The target is the CRISPR-associated endonuclease Cas2 from Weissella soli.

Target sequence: MSKFFNISSEERTHMADKTKSYVLIYDITETKIRTKVSKTLVGFGGIRIQKSSFEFQVRESKFMQIFIAIEEMINDDDSVIGYQIIEVNRYRQANLQFPEAMDSIMVI

Starting antibody Fv, with each chain numbered sequentially: VH: EVQLQQSGAELVRPGALVKLSCKASGFTITKRNMHWVKQRPEQGLEWIGWILAKDDYAIYDPRFRGKASITADTSSNTAYLQLSSLTSEDAAVYYCATSDHVIHNYLPYWGQGTTLTVSA VL: DIQMTQSPSSLFASLGGKVTITCKASQDINNYLAWFQHKPGKGPRLLIHYASKLQPGIPSRFSGSGSGRDYSFSISNLEPEDIATYYCLQYNDYVTFGGGTKLEIK

All structures and outcomes here come from a model's predictions, and none has been tested in the laboratory.

What does heavy L52I/I103P do to the starting design, our first template? Heavy Leu52 rests on target Met64 and Ile68, and heavy Ile103 on target Phe44, Gln65 and Ile66. By the model, the variant is less likely to bind, so the template stays. No reliable pose emerges. Proline shortens the side chain and constrains the loop, which may spoil the fit, though the two mutations cannot be separated.

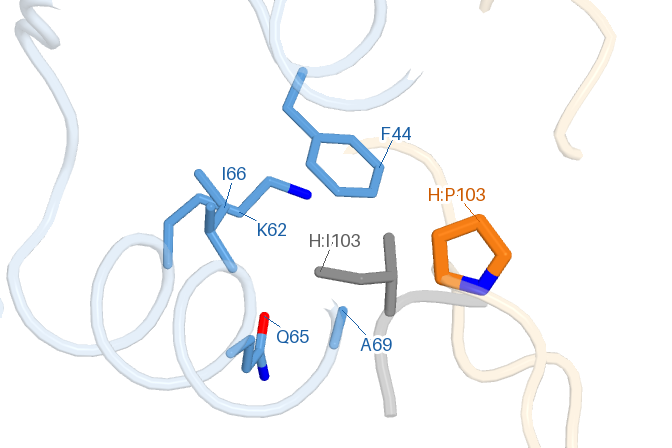
Heavy I103P is overlaid on the earlier pose near target Phe44, Gln65 and Ile66, with the old side chain gray, the new one orange and the target blue. In every panel, a dashed line is a polar contact in that particular model; the text goes by what most predictions agree on, which may be fewer bonds.

How does heavy Y57W/A58T with light D93E fare? Heavy Tyr57 hydrogen-bonds to target Asp17 and Glu60 and lies against Ser61 and Met64. Heavy Ala58 has no lasting contact, and light Asp93 forms a salt bridge with target Arg59. A weaker binder is expected, and the mutations are dropped. The model cannot place this variant confidently; losing the tyrosine hydroxyl is one possible cause.

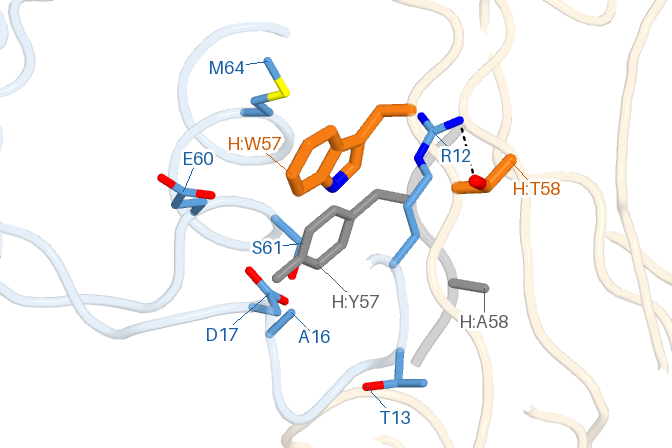
Heavy Y57W/A58T is shown with target Asp17, Glu60, Ser61 and Met64.

What follows from heavy D56K with light Y94E? Heavy Asp56 grazes target Ser2, Lys3 and Arg12, while light Tyr94 packs against and hydrogen-bonds to target Asp17 and Arg59. The model finds binding less likely, and the template is unchanged. The pose is uncertain, but each new charge could meet its like: lysine near target Lys3 and Arg12, glutamate near target Asp17.

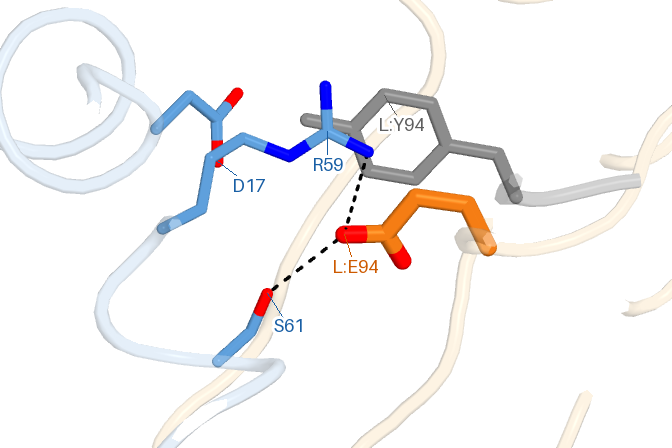
Light Y94E is shown with target Asp17, Arg59 and Ser61.

What about heavy A58K/I59T/V102P? Heavy Ala58 makes no steady contact, heavy Ile59 leans on target Asp17 and Ser61, and heavy Val102 sits against target Gln65, Ile68 and Ala69. This step is predicted to weaken binding and is set aside. With no dependable pose, we can only suspect that proline distorts the CDR-H3 loop or that threonine offers too little nonpolar surface.

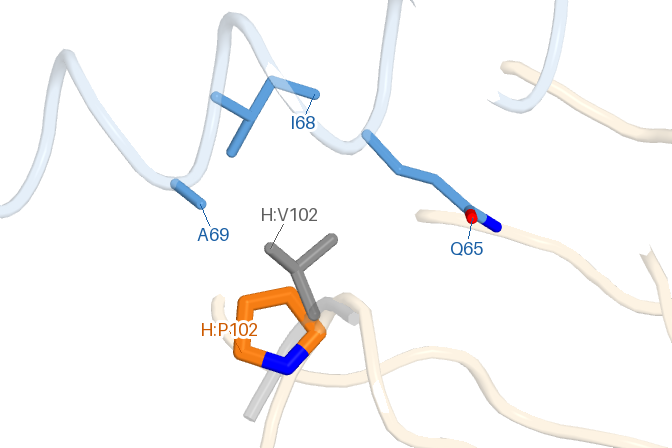
Heavy V102P is shown with target Gln65, Ile68 and Ala69.

Suppose heavy D55S/V102P is combined with light D93N? Heavy Asp55 touches target Met64, heavy Val102 lies on the same target helix, and light Asp93 pairs with target Arg59. The result is less likely to bind, by the model, and is not kept. Again no pose is trustworthy. The proline is a recurring suspect, but asparagine also removes the charge that the salt bridge needs.

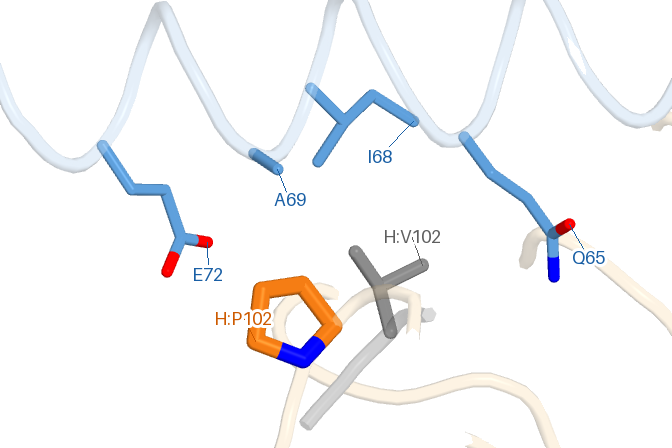
Heavy V102P appears beside target Gln65, Ile68, Ala69 and Glu72.

What happens with heavy D55R/Y57E? Both original residues contact target Met64, and heavy Tyr57 also hydrogen-bonds to target Asp17 and Glu60. The prediction is a weaker binder, so the starting design remains the template. The model settles on no clear pose. Glutamate plausibly suits this spot poorly, since it removes a ring and brings negative charge toward acidic target residues.

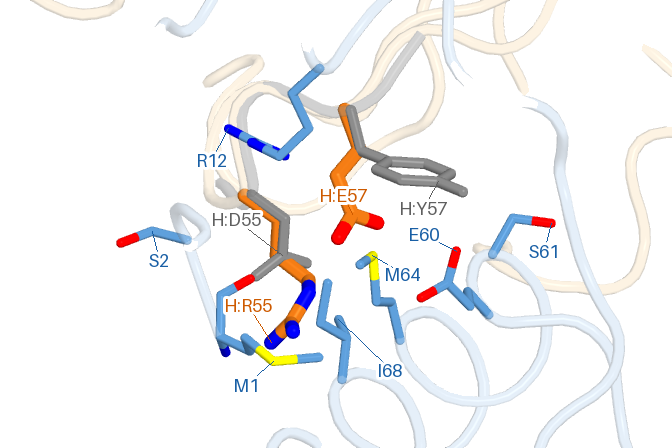
Heavy D55R/Y57E is overlaid on the earlier pose near target Glu60, Ser61 and Met64.

How does the model respond to heavy K31R/A58E? Heavy Lys31 lies against target Glu72, and heavy Ala58 has no regular partner. Binding is about as likely as before, and the template stays. Heavy Arg31 reaches target Ile68 as well as Glu72, while heavy Glu58 remains out of contact. A similar charge at one site and no contact at the other may explain the indifference.

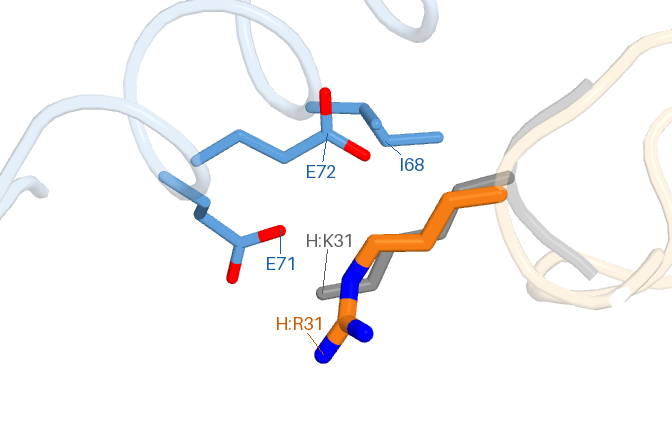
Heavy K31R is shown with target Ile68, Glu71 and Glu72.

What comes of heavy D55Y with light Y94R? Heavy Asp55 touches only target Met64, and light Tyr94 hydrogen-bonds to target Asp17 and Arg59. The variant is expected to be a stronger binder and becomes the template. Heavy Tyr55 covers target Met64 and Ile68, a nonpolar patch that probably suits a ring better than a carboxylate. Light Arg94 forms a salt bridge with target Asp17, though it sits near the like charge of target Arg59. Either mutation could account for the gain.

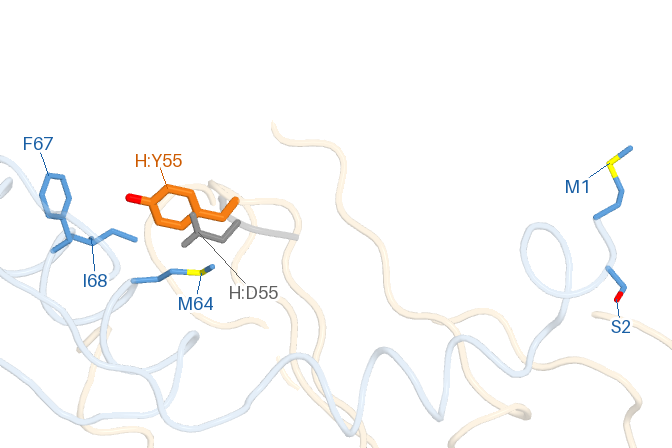
Heavy D55Y is shown with target Met64, Phe67 and Ile68.

What does heavy I103L/N105D do to this template? Heavy Ile103 packs against target Phe44, Gln65 and Ile66, while heavy Asn105 only brushes Gln65. The model rates binding more likely, and both mutations are carried forward. Heavy Leu103 keeps those contacts and adds target Ala69. Target Gln65 gains hydrogen bonds to heavy Asp105 and the heavy Val102 backbone, plus contact with heavy Leu52, but loses its bond to heavy Asn33. Heavy Arg32 loses its salt bridge to target Glu72, and heavy Lys31 leaves target Ile68. A closer fit around Gln65 seems to outweigh these losses.

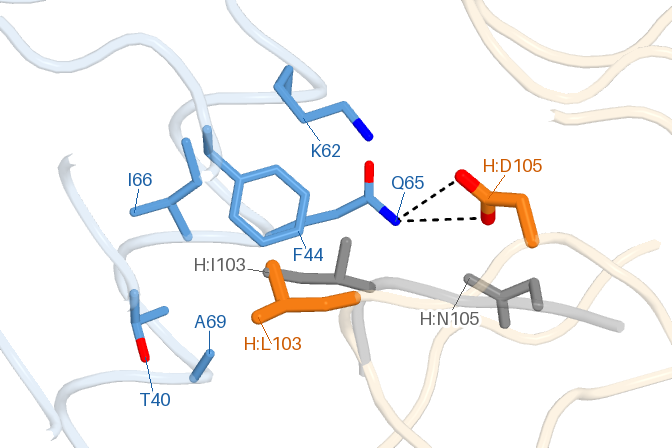
Heavy I103L/N105D is shown with target Phe44, Lys62, Gln65, Ile66 and Ala69.

Where does heavy D56N/H101N lead? Heavy Asp56 skims target Ser9, and heavy His101 skims target Ala69. Predicted binding weakens, so the template holds. Neither asparagine makes a steady contact, and the previous rearrangement reverses: heavy Lys31, Arg32 and Asn33 regain their partners, while heavy Leu52, Asp105 and the Val102 backbone lose their new links to target Gln65. Residues at the rim may thus help position their neighbors.

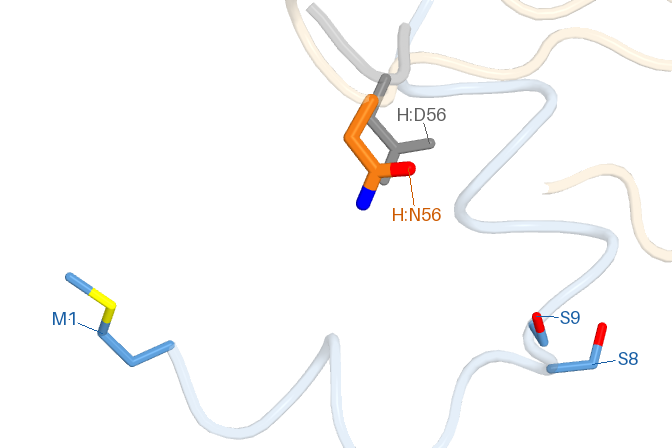
Heavy D56N is shown with target Met1, Ser8 and Ser9.

What is the effect of heavy K31H/Y55W? Heavy Lys31 touches target Glu72, and heavy Tyr55 now contacts target Phe4, Met64 and Ile68. This variant is less likely to bind, according to the model, and is discarded. Heavy His31 adds target Ile68 and a hydrogen bond to Glu72, while heavy Trp55 trades target Phe4 for Phe67. These contacts look reasonable and do not explain the decline.

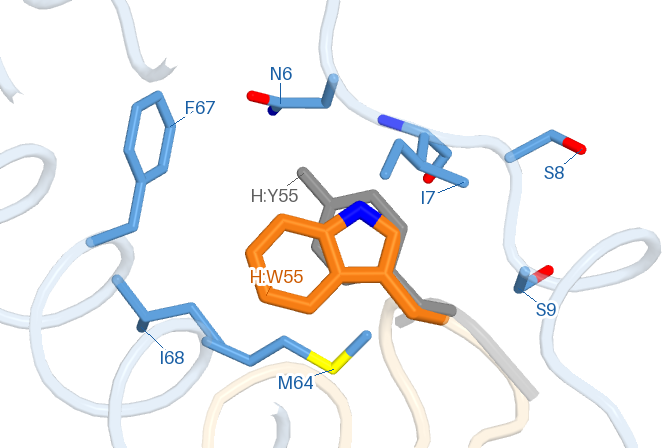
Heavy Y55W is shown with target Met64, Phe67 and Ile68, with the old binder laid onto the new pose.

What if heavy I59K is paired with light D93S? Heavy Ile59 rests on target Asp17, and light Asp93 packs against target Arg59 in a salt bridge. A much weaker binder is expected, and the template stands. Heavy Lys59 still touches target Asp17 but forms no salt bridge, and light Ser93 hardly reaches target Arg59. The lost charge pair is a likely cause, although the lysine may contribute.

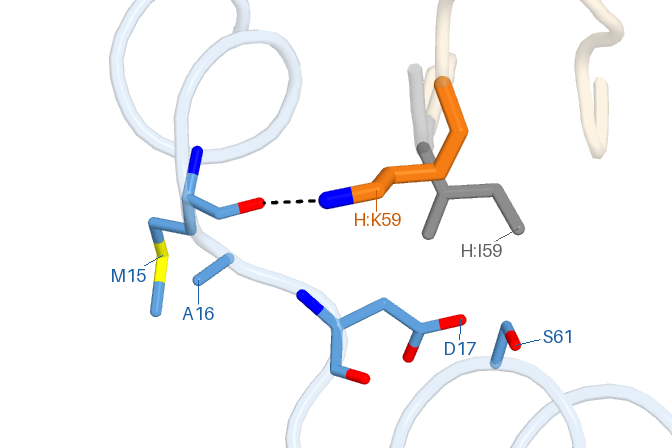
Heavy I59K is shown with target Met15, Ala16, Asp17 and Ser61.

How does heavy K31N/N33A/A53P turn out? Heavy Lys31 contacts target Glu72, heavy Asn33 now just grazes target Gln65, and heavy Ala53 has no steady contact. By the model, binding becomes more likely, and this is the new template. Heavy Asn31 packs against target Ile68 and Glu72 and hydrogen-bonds to the latter, while heavy Ala33 and Pro53 have no lasting partners. Histidine made the same contacts at position 31 in a variant predicted to be weaker, so the benefit may partly come from alanine making room or proline steadying CDR-H2.

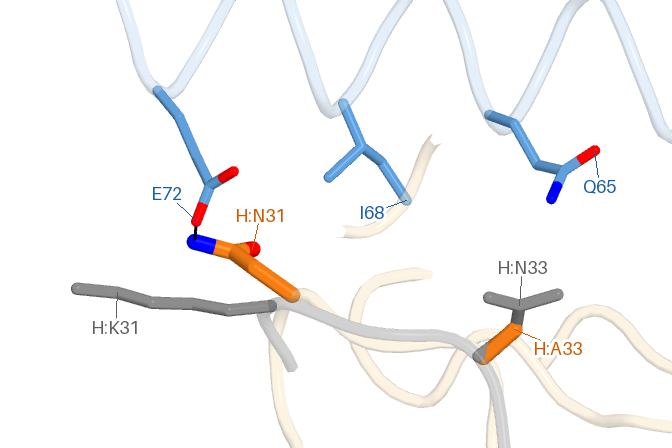
Heavy K31N/N33A is shown with target Gln65, Ile68 and Glu72.

What results from heavy N31K/Y55I with light R94Y? Heavy Asn31 holds target Ile68 and Glu72. Heavy Tyr55 spans target Met64, Phe67, Ile68 and Glu71, hydrogen-bonding to the last, and light Arg94 lies against target Arg59. The step is predicted to give a weaker binder and is not adopted. The pose shifts: heavy Lys31 only packs against target Glu72, heavy Ile55 keeps just Met64 and Ile68, and heavy Tyr57 loses a hydrogen bond to the target Ser61 backbone. Light Tyr94 hydrogen-bonds to target Arg59 and the backbone of His14 and Asp17, apparently without making up the difference.

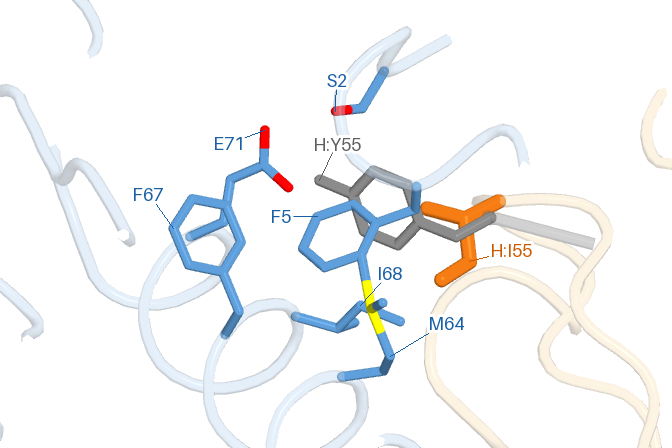
Heavy Y55I is shown with target Met64, Phe67, Ile68 and Glu71.

And heavy N31K/L103I with light R94Y, which restores three starting residues? Heavy Asn31 contacts target Ile68 and Glu72, heavy Leu103 reaches from target Phe44 to Ala69, and light Arg94 adjoins target Arg59. The model judges binding less likely, leaving the template in place. Heavy Lys31 gives up target Ile68 and the hydrogen bond, heavy Ile103 misses target Ala69, and light Tyr94 bonds to target Asp17 and Arg59. As the pose moves, heavy Leu52 leaves target Ile68, and heavy Tyr55 loses target Phe67 and its bond to Glu71. A looser hold on the helix is the probable cost.

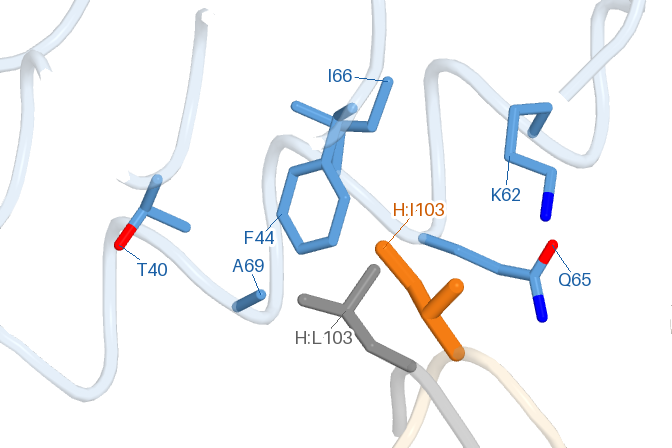
Heavy L103I is shown with target Phe44, Gln65, Ile66 and Ala69.

What does heavy L103Q with light D93Q bring? Heavy Leu103 sits on target Phe44, Gln65, Ile66 and Ala69, and light Asp93 pairs with target Arg59. The variant is far less likely to bind, by the model, and is dropped. No convincing pose appears. Glutamine probably serves neither site, being polar on a largely nonpolar patch and uncharged beside the arginine.

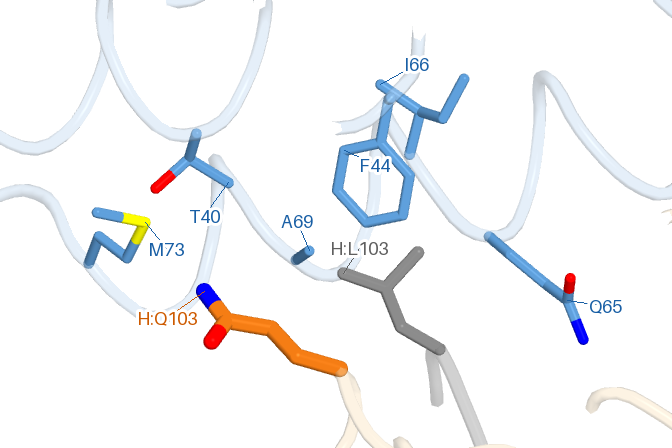
Heavy L103Q is shown with target Phe44, Gln65, Ile66 and Ala69.

How does heavy L52N/Y55L compare? Heavy Leu52 packs against target Met64, Gln65 and Ile68, next to heavy Tyr55 on target Met64, Phe67, Ile68 and Glu71. Expected binding is much weaker, so the template is retained. The model offers no firm pose. Asparagine may cover the nonpolar surface poorly, and leucine lacks the hydroxyl that bonds to target Glu71.

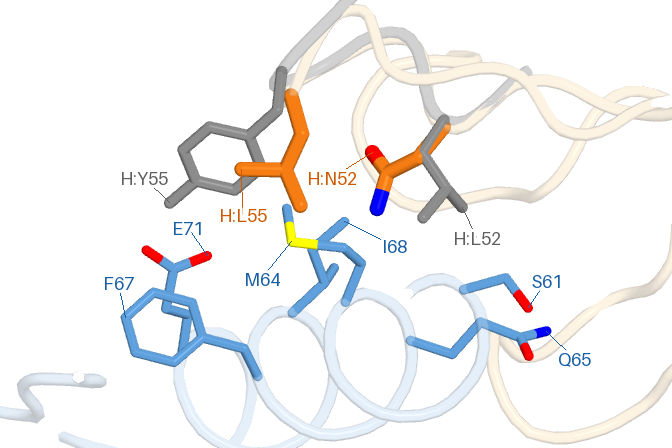
Heavy L52N/Y55L is overlaid on the earlier pose near target Met64, Phe67, Ile68 and Glu71.

What happens under heavy R32G/L103E/D105E? In the template, heavy Arg32 forms a salt bridge with target Glu72, and heavy Leu103 covers the patch around target Phe44. Heavy Asp105 pairs with target Lys62 and hydrogen-bonds to Gln65. The model makes binding far less likely, and the mutations are rejected. The pose is unresolved, but glycine cannot form the salt bridge, and a charge on the Phe44 patch is probably costly.

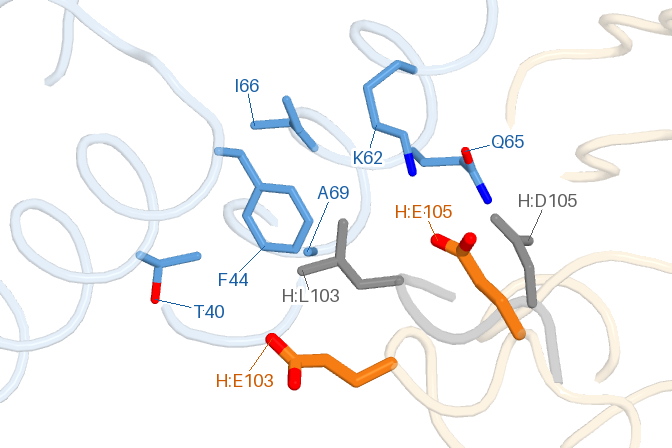
Heavy R32G/L103E/D105E is overlaid on the earlier pose near target Phe44, Lys62, Gln65 and Ile66.

The best design overall carries heavy K31N/N33A/A53P/D55Y/I103L/N105D and light Y94R. It is expected to be a much stronger binder than the starting design, though the model is only moderately confident of its interface.

Final sequence: VH: EVQLQQSGAELVRPGALVKLSCKASGFTITNRAMHWVKQRPEQGLEWIGWILPKYDYAIYDPRFRGKASITADTSSNTAYLQLSSLTSEDAAVYYCATSDHVLHDYLPYWGQGTTLTVSA VL: DIQMTQSPSSLFASLGGKVTITCKASQDINNYLAWFQHKPGKGPRLLIHYASKLQPGIPSRFSGSGSGRDYSFSISNLEPEDIATYYCLQYNDRVTFGGGTKLEIK

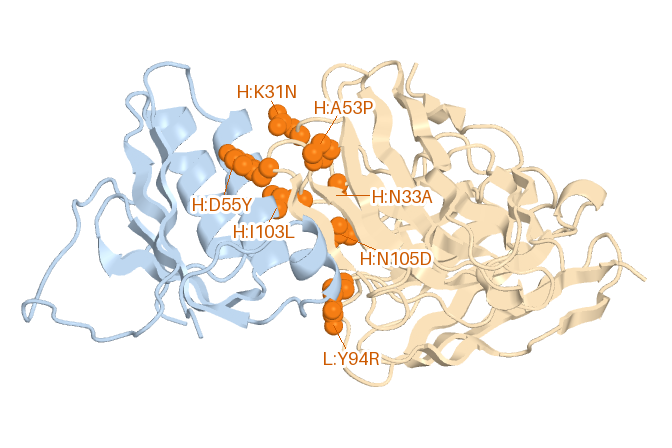
The final complex is shown with the target pale blue, the binder pale orange and the side chains that differ from the start as orange spheres.

What does this target want from a binder? The predictions favor nonpolar cover for its helix from Glu60 to Glu72. Heavy Leu52 and Tyr55 lie over target Met64 and Ile68, heavy Val102 over Ile68 and Ala69, and heavy Leu103 over Phe44 and Ile66. Tyrosine appears to suit heavy positions 55 and 57, where the ring packs and the hydroxyl can bond to target Glu71 and Glu60, respectively.

Around this core, the predictions favor matched polar partners: acidic light Asp93 for target Arg59, heavy Asp105 for target Lys62 and Gln65, heavy Asn31 and Arg32 for target Glu72, and heavy Lys54 for target Glu71. Light Arg94 is retained, but its benefit is unclear because its salt bridge to target Asp17 does not persist.

The predictions disfavor variants with proline at heavy 102 or 103, polar side chains at heavy 52 or 103, tryptophan at heavy 55 or 57, or any tested replacement of light Asp93. Since every step combines mutations, these preferences are inferred from groups of changes.